Researcher: The target is a DUF2237 domain-containing protein from Dothideomycetes, possibly just one domain of it: MSKSLNVLKQPLALHSTSPMTGYLRTGYCEVPASDFGNHSIAAEVTEEFLDFSARQGNDLRPIPGMKGGCKWCLCASRWLEAFQAKDREPAGEKIVPKVWLGATNEKALGKVRLEDLRGFAVDGDKQ

The starting binder is a nanobody: QVQLVESGGGLAKPGGSLRLSCVATGTLSRIHAMGWYRQAPGKDRELVAEIFRGGLEVYADSVKGRFTISRDDAKNAVYLQMSDLKSEDTAVYYCNIEDAIRGGGEDAMEGYWGQGTRVTVSS

Structure prediction before any mutation:
């Protein structure tokens, strides 16, 4: 059980154990003080994101099993980079990973706005 | 050991201008982004402007057309020129630099924050 809060100020949910993700490799997008990169975004990556981010120097494909559709606790700034580049990229919004608000650590709000995350959320108000 | 030194904050009247500066000391590997965030009393920290490696500039809607970000790679510096200041711009402004760890295969990143410089805009 995580003591951290998500971006909705509720208990942080598990994101993925297959692949085992999170800075601490617990499956939760925990952001301890040692995580200066802020790996708070509970993402579902796309192939287009993986291509885009690799071009930006962030190649995730060497991670075993990494491909479009995989869940990953992503650095908030890399999500922001994709979000802000989508209007310049041929693939458009496809480069922006989907997110799970319930599993996204509240520390993401230091880098990204909740409104922008909601635009790509899979677990928005459908609860 | 990387340290960020911010300067240029202070008191301004509405319509005025200020220029914020942030200089990094120490060794950086591969800068991903340099930017400015702000936090007003009682509010969450928000992105003001950011410039990514490759030159993409991003601005909050509330500052578009009034603020300009720039960088000087030779000095590892980032600047924020603020014009047409409004009372809503009152906040502590924080410099942020993100340095990508090369060759990792994960989204590895080191993030550095300044201690903040206060900007007050009041009549």
């Amino acid at each position: 059980m995580s003591k951290s809060l998500n971006v909705l100020k509720q208990p942080l949910a598990l994101h993925s154990t297959s692949p085992m993700t999170g800075y601490l490799r617990t499956g939760y997008c925990e952001v301890p003080a040692s995580d200066f990169g802020n790996h708070s975004i509970a993402a579902e990556v796309t192939e287009e994101f993986l291509d885009f981010s690799a071009r930006q120097g962030n190649d995730l494909r060497p991670i075993p099993g990494m491909k479009g559709g995989c869940k990953w606790c992503l650095c908030a700034s890399r999500w922001l980079e994709a979000f802000q580049a989508k209007d310049r990229e041929p693939a458009g919004e496809k480069i922006v990973p989907k997110v799970w608000l319930g599993a996204t650590n509240e520390k993401a709000l230091g880098k990204v706005r909740l409104e922008d995350l909601r635009g790509f959320a899979v677990d928005g108000d459908k609860q | 050991q990387v340290q960020l030194v911010e300067s240029g904050g202070g008191l301004a009247k509405p319509g005025g201008s200020l220029r914020l500066s942030c200089v990094a000391t120490g060794t950086l590997s591969r800068i991903h982004a340099m930017g400015w965030y702000r936090q007003a009393p009682g509010k969450d920290r928000e992105l003001v402007a950011e410039i990514f490696r490759g030159g993409l500039e991003v601005y909050a809607d509330s500052v578009k057309g009034r603020f300009t970000i720039s960088r000087d790679d030779a000095k590892n510096a980032v600047y924020l020129q603020m014009s047409d200041l409004k009372s809503e711009d009152t906040a502590v402004y924080y410099c942020n630099i993100e340095d990508a760890i090369r060759g990792g295969g994960e989204d590895a990143m080191e993030g550095y924050w300044g201690q903040g410089t206060r900007v007050t805009v009041s009549s």

Where does it sit?

Modeller: On helices bearing target S77, R78, E81, Q84 and K111, and on neighbouring loops. Numbering is sequential along each chain, not an antibody scheme. Every structure and effect on binding here comes from computation, not experiment.

Researcher: What does D107S+G111D do to the nanobody?

Modeller: It ranks lower than the start. D107 hydrogen-bonds with target H39, N58 and C75, and G111 pairs backbone to backbone with target F36. The mutant cannot be placed reliably, and the two effects are inseparable.

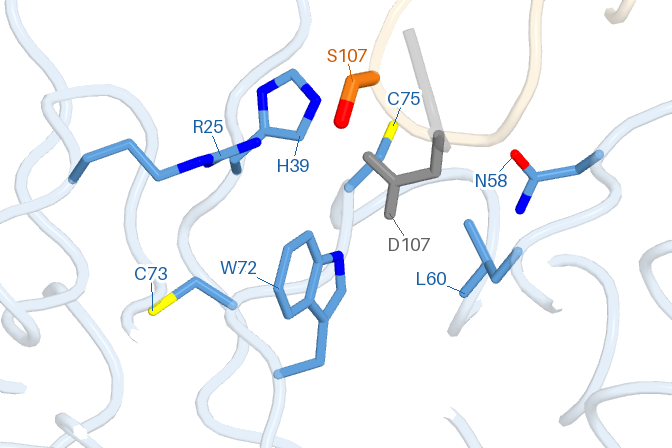
D107S is overlaid on the starting pose, old side chain gray and new orange, with target residues including H39, N58 and C75 in blue. Throughout, dashed lines are the polar contacts of just the one model drawn; the text goes by what most predictions agree on, which may be fewer bonds.

Researcher: And G111H alone?

Modeller: That scores below the start too, with no dependable pose. Glycine may let the backbone approach target F36 in a way histidine cannot.

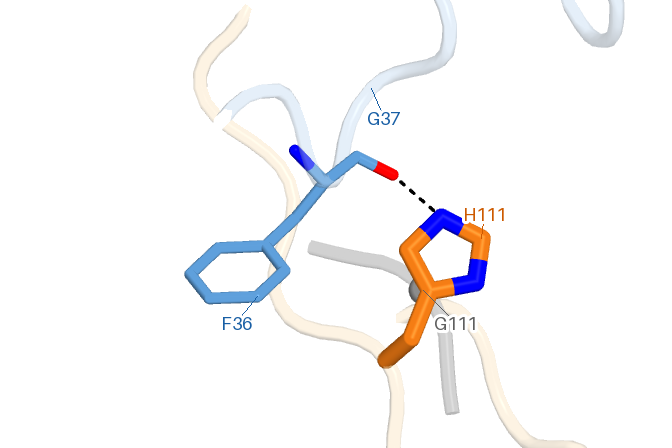
G111H is shown beside target F36 and G37.

Researcher: What about E50G, in CDR2?

Modeller: It is expected to hurt badly. Glycine cannot make glutamate's salt bridge to target K111, and the pose becomes uncertain. Lost charge, lost bulk or a looser backbone could be responsible.

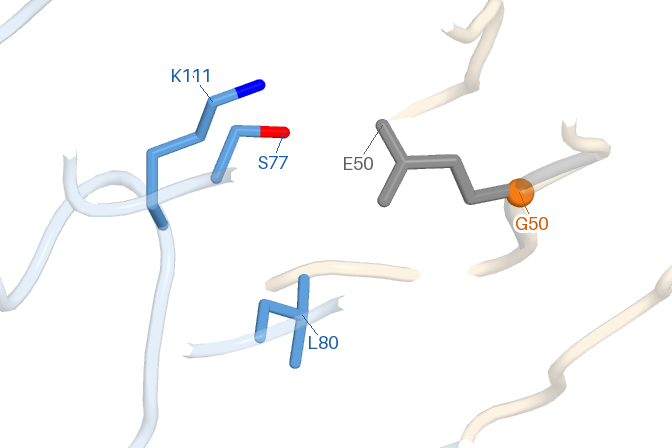
E50G is overlaid on the starting pose near target S77, L80 and K111.

Researcher: How does E57T fare?

Modeller: It ranks higher and becomes the current lead. Glutamate has no stable partner and threonine only grazes target Q84, so the benefit may be indirect. Binder F52 gains packing against target S77, V58 against target L80, and D61 forms a salt bridge with target R113, though binder N96 and M109 lose contacts.

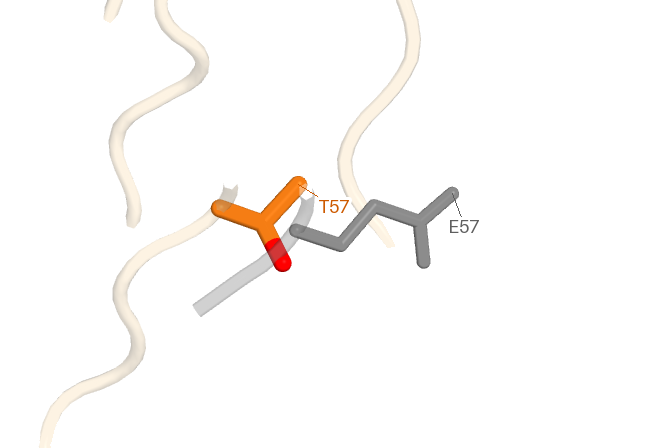
E57T is shown with no target residue near enough to draw.

Researcher: Next door, L56I?

Modeller: This scores above the current lead and is kept. Leucine lies against target A85 and R88, isoleucine against target F52, Q84 and A85. Branching nearer the backbone seems to suit this helical surface, and the T57 backbone gains a hydrogen bond to target Q84.

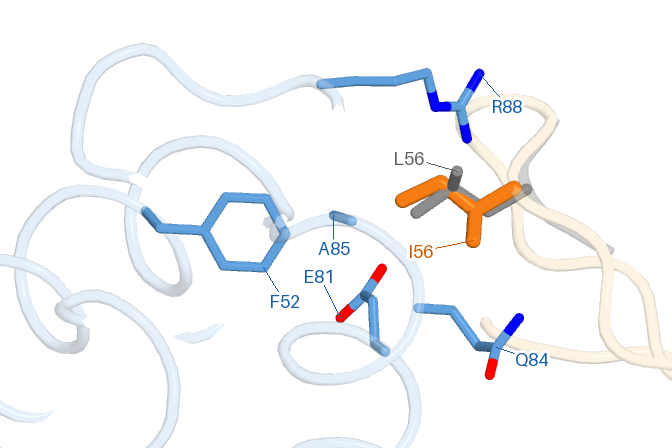
L56I is shown among target F52, Q84, A85 and R88.

Researcher: What comes of V58M+A100S?

Modeller: The pair is expected to help, and both carry forward. Methionine covers target L80 and Q84 as valine does, while serine turns alanine's faint contact with target R78 into a hydrogen bond. Either a closer fit or the new hydroxyl could explain the gain.

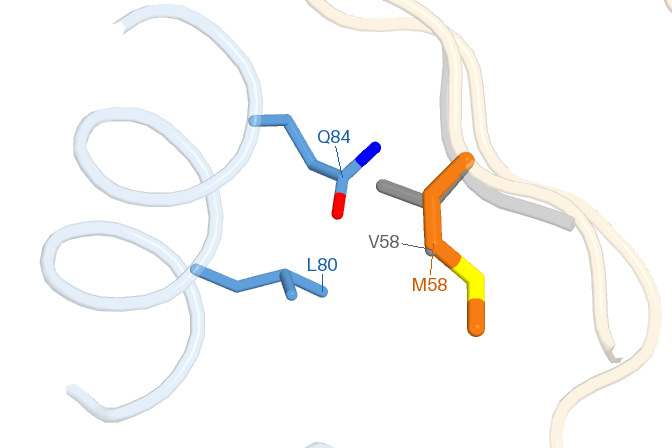
V58M is shown with target L80 and Q84.

Researcher: And E98K, in CDR3?

Modeller: It ranks far lower. Glutamate hydrogen-bonds to target S77 and pairs with the charge of target K111. Lysine instead rests on target Y23 in a different pose, plausibly because the original site now repels it.

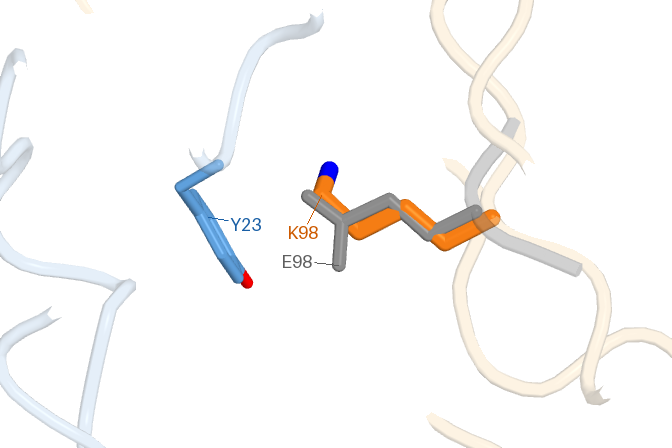
E98K is shown near target Y23, with the earlier binder overlaid on the new pose.

Researcher: What about G55S+G105A?

Modeller: This mutant ranks higher and becomes the current lead. Both glycines only skim the target. Now the backbones of S55 and G54 hydrogen-bond to target R88, and A105 meets target I63, although E106 loses its salt bridge to target R25. Replacing glycines may steady both loops.

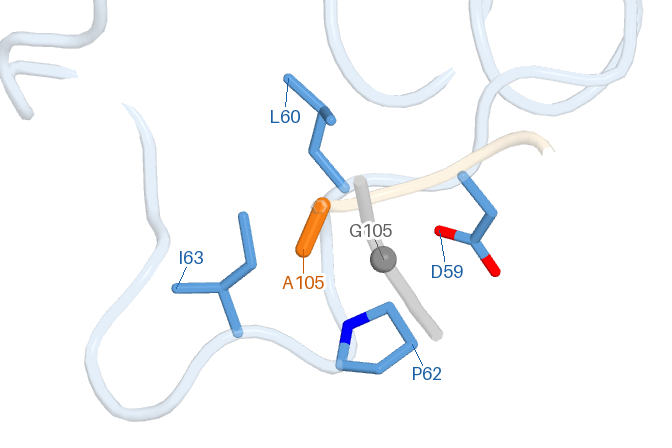
G105A is shown with target D59, L60, P62 and I63.

Researcher: How about E106L?

Modeller: It ranks about level and is not kept. Glutamate only brushes target H39. Leucine reaches target I63, but A105 loses that same contact, which suggests an even trade.

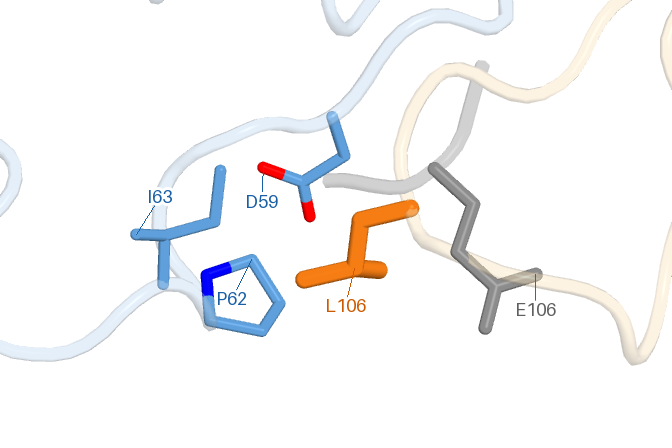
E106L is shown with target D59, P62 and I63.

Researcher: And E98K+G104Y?

Modeller: It scores far below the current lead, with no trustworthy pose. The mutations alter E98, partner of target S77 and K111, and G104, whose backbone bonds to target N58. The charge reversal could suffice, so tyrosine's effect is unknown.

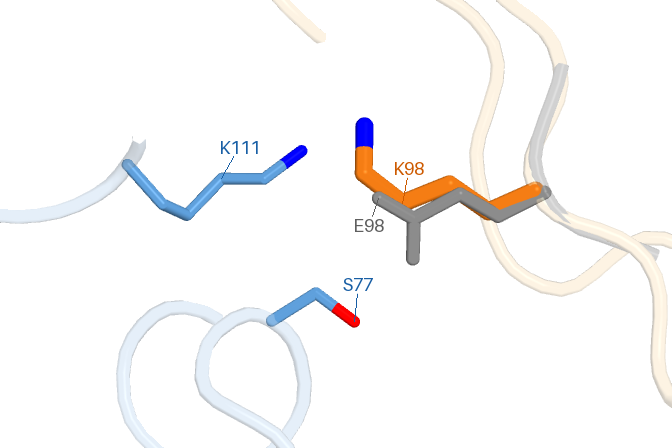
E98K is overlaid on the earlier pose beside target S77 and K111.

Researcher: What does R30G+M109G do?

Modeller: It is expected to hurt. Position 30 loses a marginal contact with target G57, and position 109 gives up packing against target G37, merely grazing target F36. Lost methionine bulk is a plausible cause, but neither mutation is isolated.

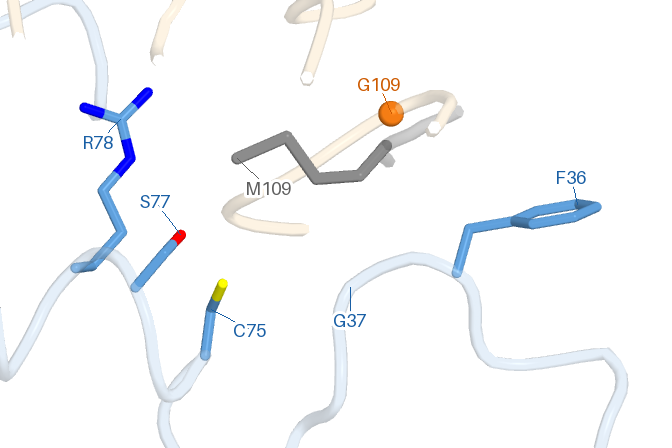
M109G is shown with target F36, G37 and C75.

Researcher: And H32Y, in CDR1?

Modeller: Tyrosine ranks lower. Histidine hydrogen-bonds to target S77 and R78, whereas tyrosine bonds to target E81 and the S77 backbone while lying against all three. The smaller ring, with its bond to R78, may fit this polar patch better.

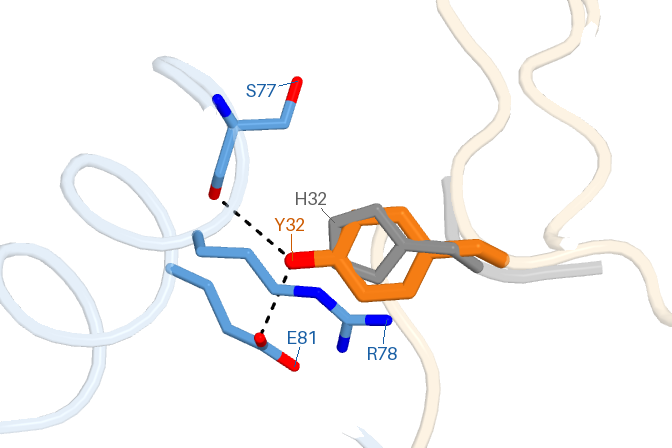
H32Y is shown with target S77, R78 and E81.

Researcher: What happens with T57S+E98N?

Modeller: The mutant ranks far lower and has no reliable placement. T57 bonds to target Q84 through its backbone, which serine could also do, but neutral asparagine cannot replace the salt bridge to target K111. That points to E98N without proving it.

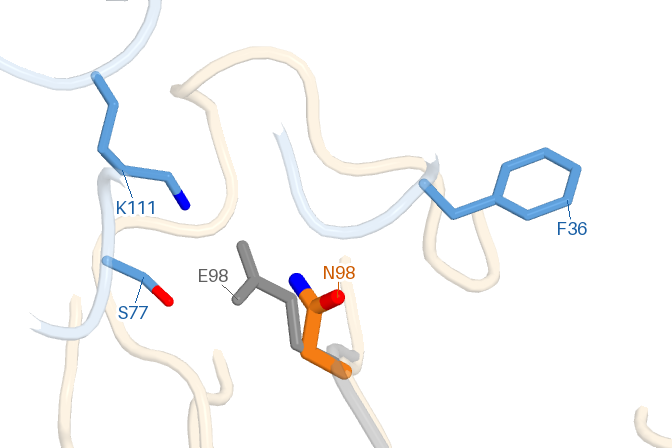
E98N is overlaid on the earlier pose near target F36, S77 and K111.

Researcher: How does R30P+G111Y compare?

Modeller: It scores well below the current lead. Proline loses arginine's light touch on target G57. Tyrosine presses against target F36, which glycine by now only skims, but binder F52 and G104 lose contacts. Crowding by tyrosine or backbone strain from proline could be responsible.

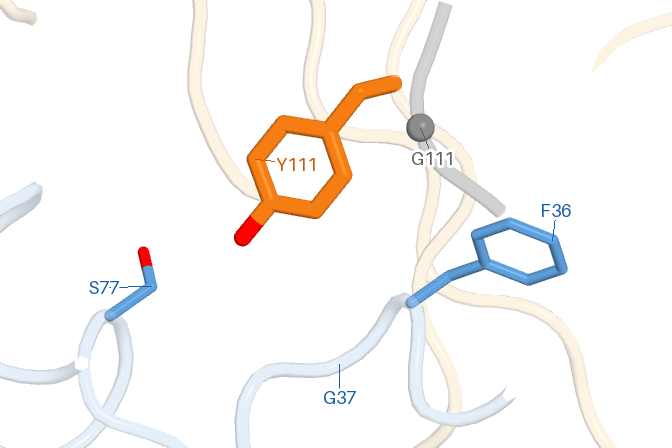
G111Y is shown with target F36, G37 and S77.

Researcher: And E50I?

Modeller: The ranking is essentially unchanged, so the current lead stays. The salt bridge to target K111 disappears and isoleucine just reaches target L80, while binder L47 settles against that lysine. The charge is therefore dispensable here. E50G may suffer from missing bulk or extra flexibility, though its background differs.

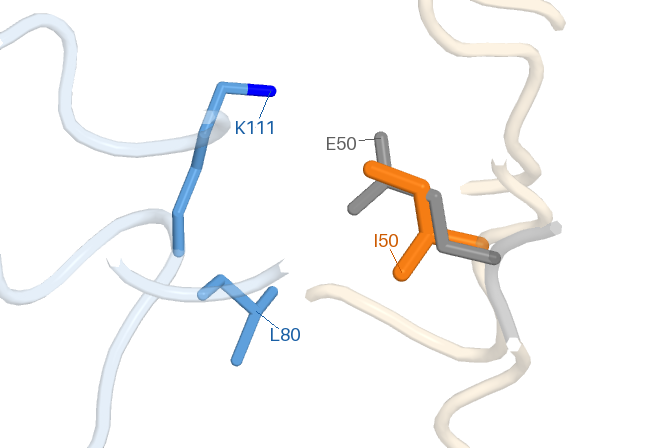
E50I is shown with target L80 and K111.

Researcher: What about S100D+G111R?

Modeller: Together they are expected to hurt greatly. Aspartate turns serine's hydrogen bond with target R78 into a salt bridge, while arginine leans on target F36 and brings positive charge near target K111. The pose shifts and CDR2 contacts are lost, possibly through that repulsion.

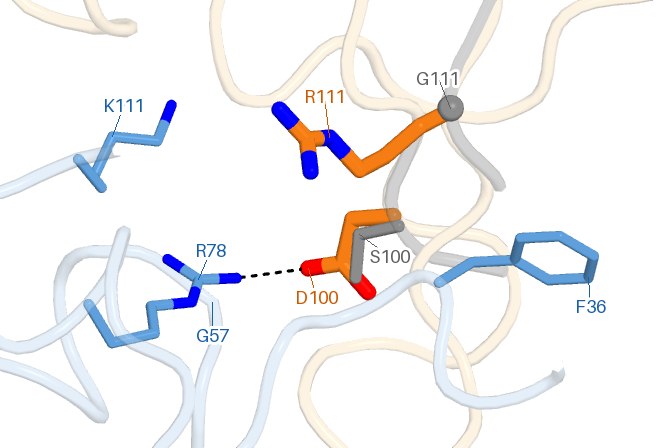
S100D+G111R is shown with target F36, G57, R78 and K111.

Researcher: And the reversion S55G?

Modeller: It ranks lower. The backbone hydrogen bond to target R88 goes, as does the one from R53 to target Q56. This isolates a contribution from serine, probably through loop shape, since its hydroxyl does not make the bond.

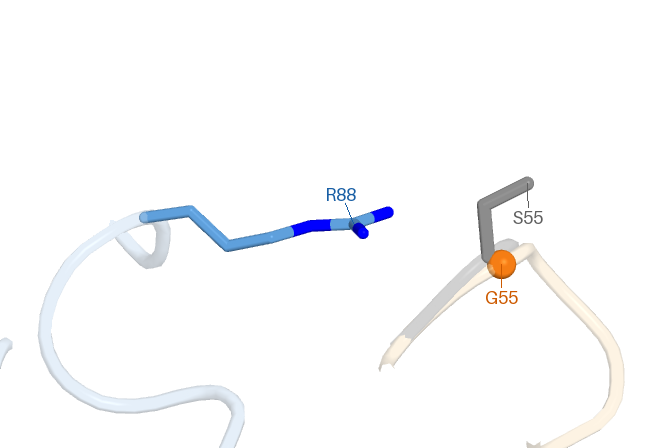
S55G is shown beside target R88.

Researcher: What does M109L do?

Modeller: It scores on a par with the current lead and is not adopted. Leucine keeps methionine's contact with target G37 and adds target C75, while G104 loses its bond to target N58. Either hydrophobic side chain appears adequate.

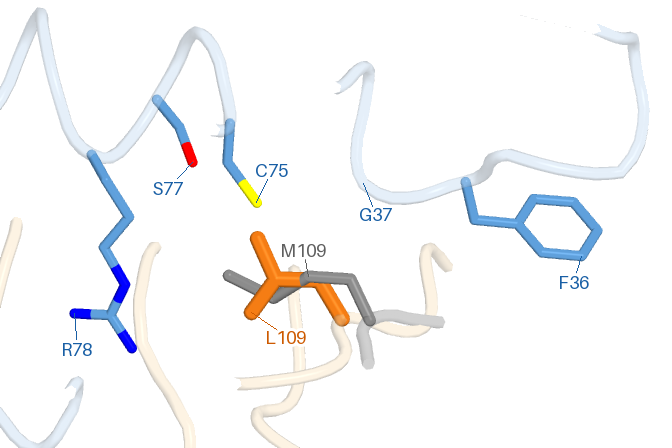
M109L is shown with target F36, G37 and C75.

Researcher: Which design is best overall?

Modeller: The one carrying G55S+L56I+E57T+V58M+A100S+G105A, which ranks far higher than the start and has a confidently predicted interface: QVQLVESGGGLAKPGGSLRLSCVATGTLSRIHAMGWYRQAPGKDRELVAEIFRGSITMYADSVKGRFTISRDDAKNAVYLQMSDLKSEDTAVYYCNIEDSIRGGAEDAMEGYWGQGTRVTVSS

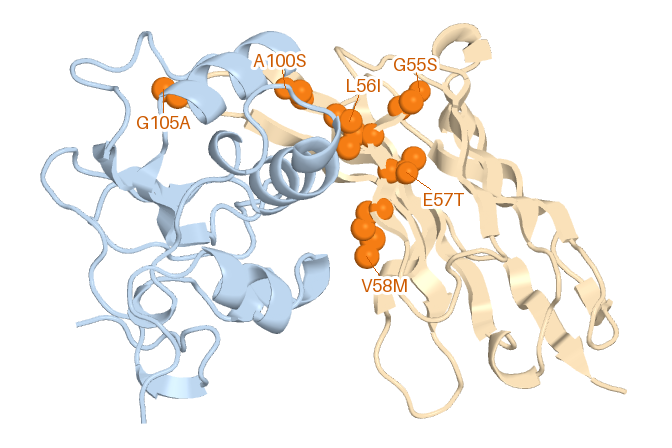
The final complex is shown with the target pale blue, the binder pale orange and the mutated side chains as orange spheres.

Researcher: So what does this target want from a binder?

Modeller: The predictions favor a polar centre, with glutamate at binder position 98 facing target S77 and K111, and histidine at 32 facing target S77 and R78. Beside it, they favor hydrophobic CDR2 side chains, F52, I56 and M58, over the helix bearing target L80, Q84 and A85. Serine at 55 and threonine at 57 accompany backbone bonds to target R88 and Q84. Binder M58, S100 and A105 all fit, though each is supported only as part of a pair.

Binder position 50 tolerates glutamate or isoleucine, and 109 methionine or leucine. The predictions argue against lysine at 98, tyrosine at 32, and glycine at 50, 55 or possibly 109. They also favor keeping binder G111, since every mutant replacing it ranks lower, although only histidine appears there as a single mutation.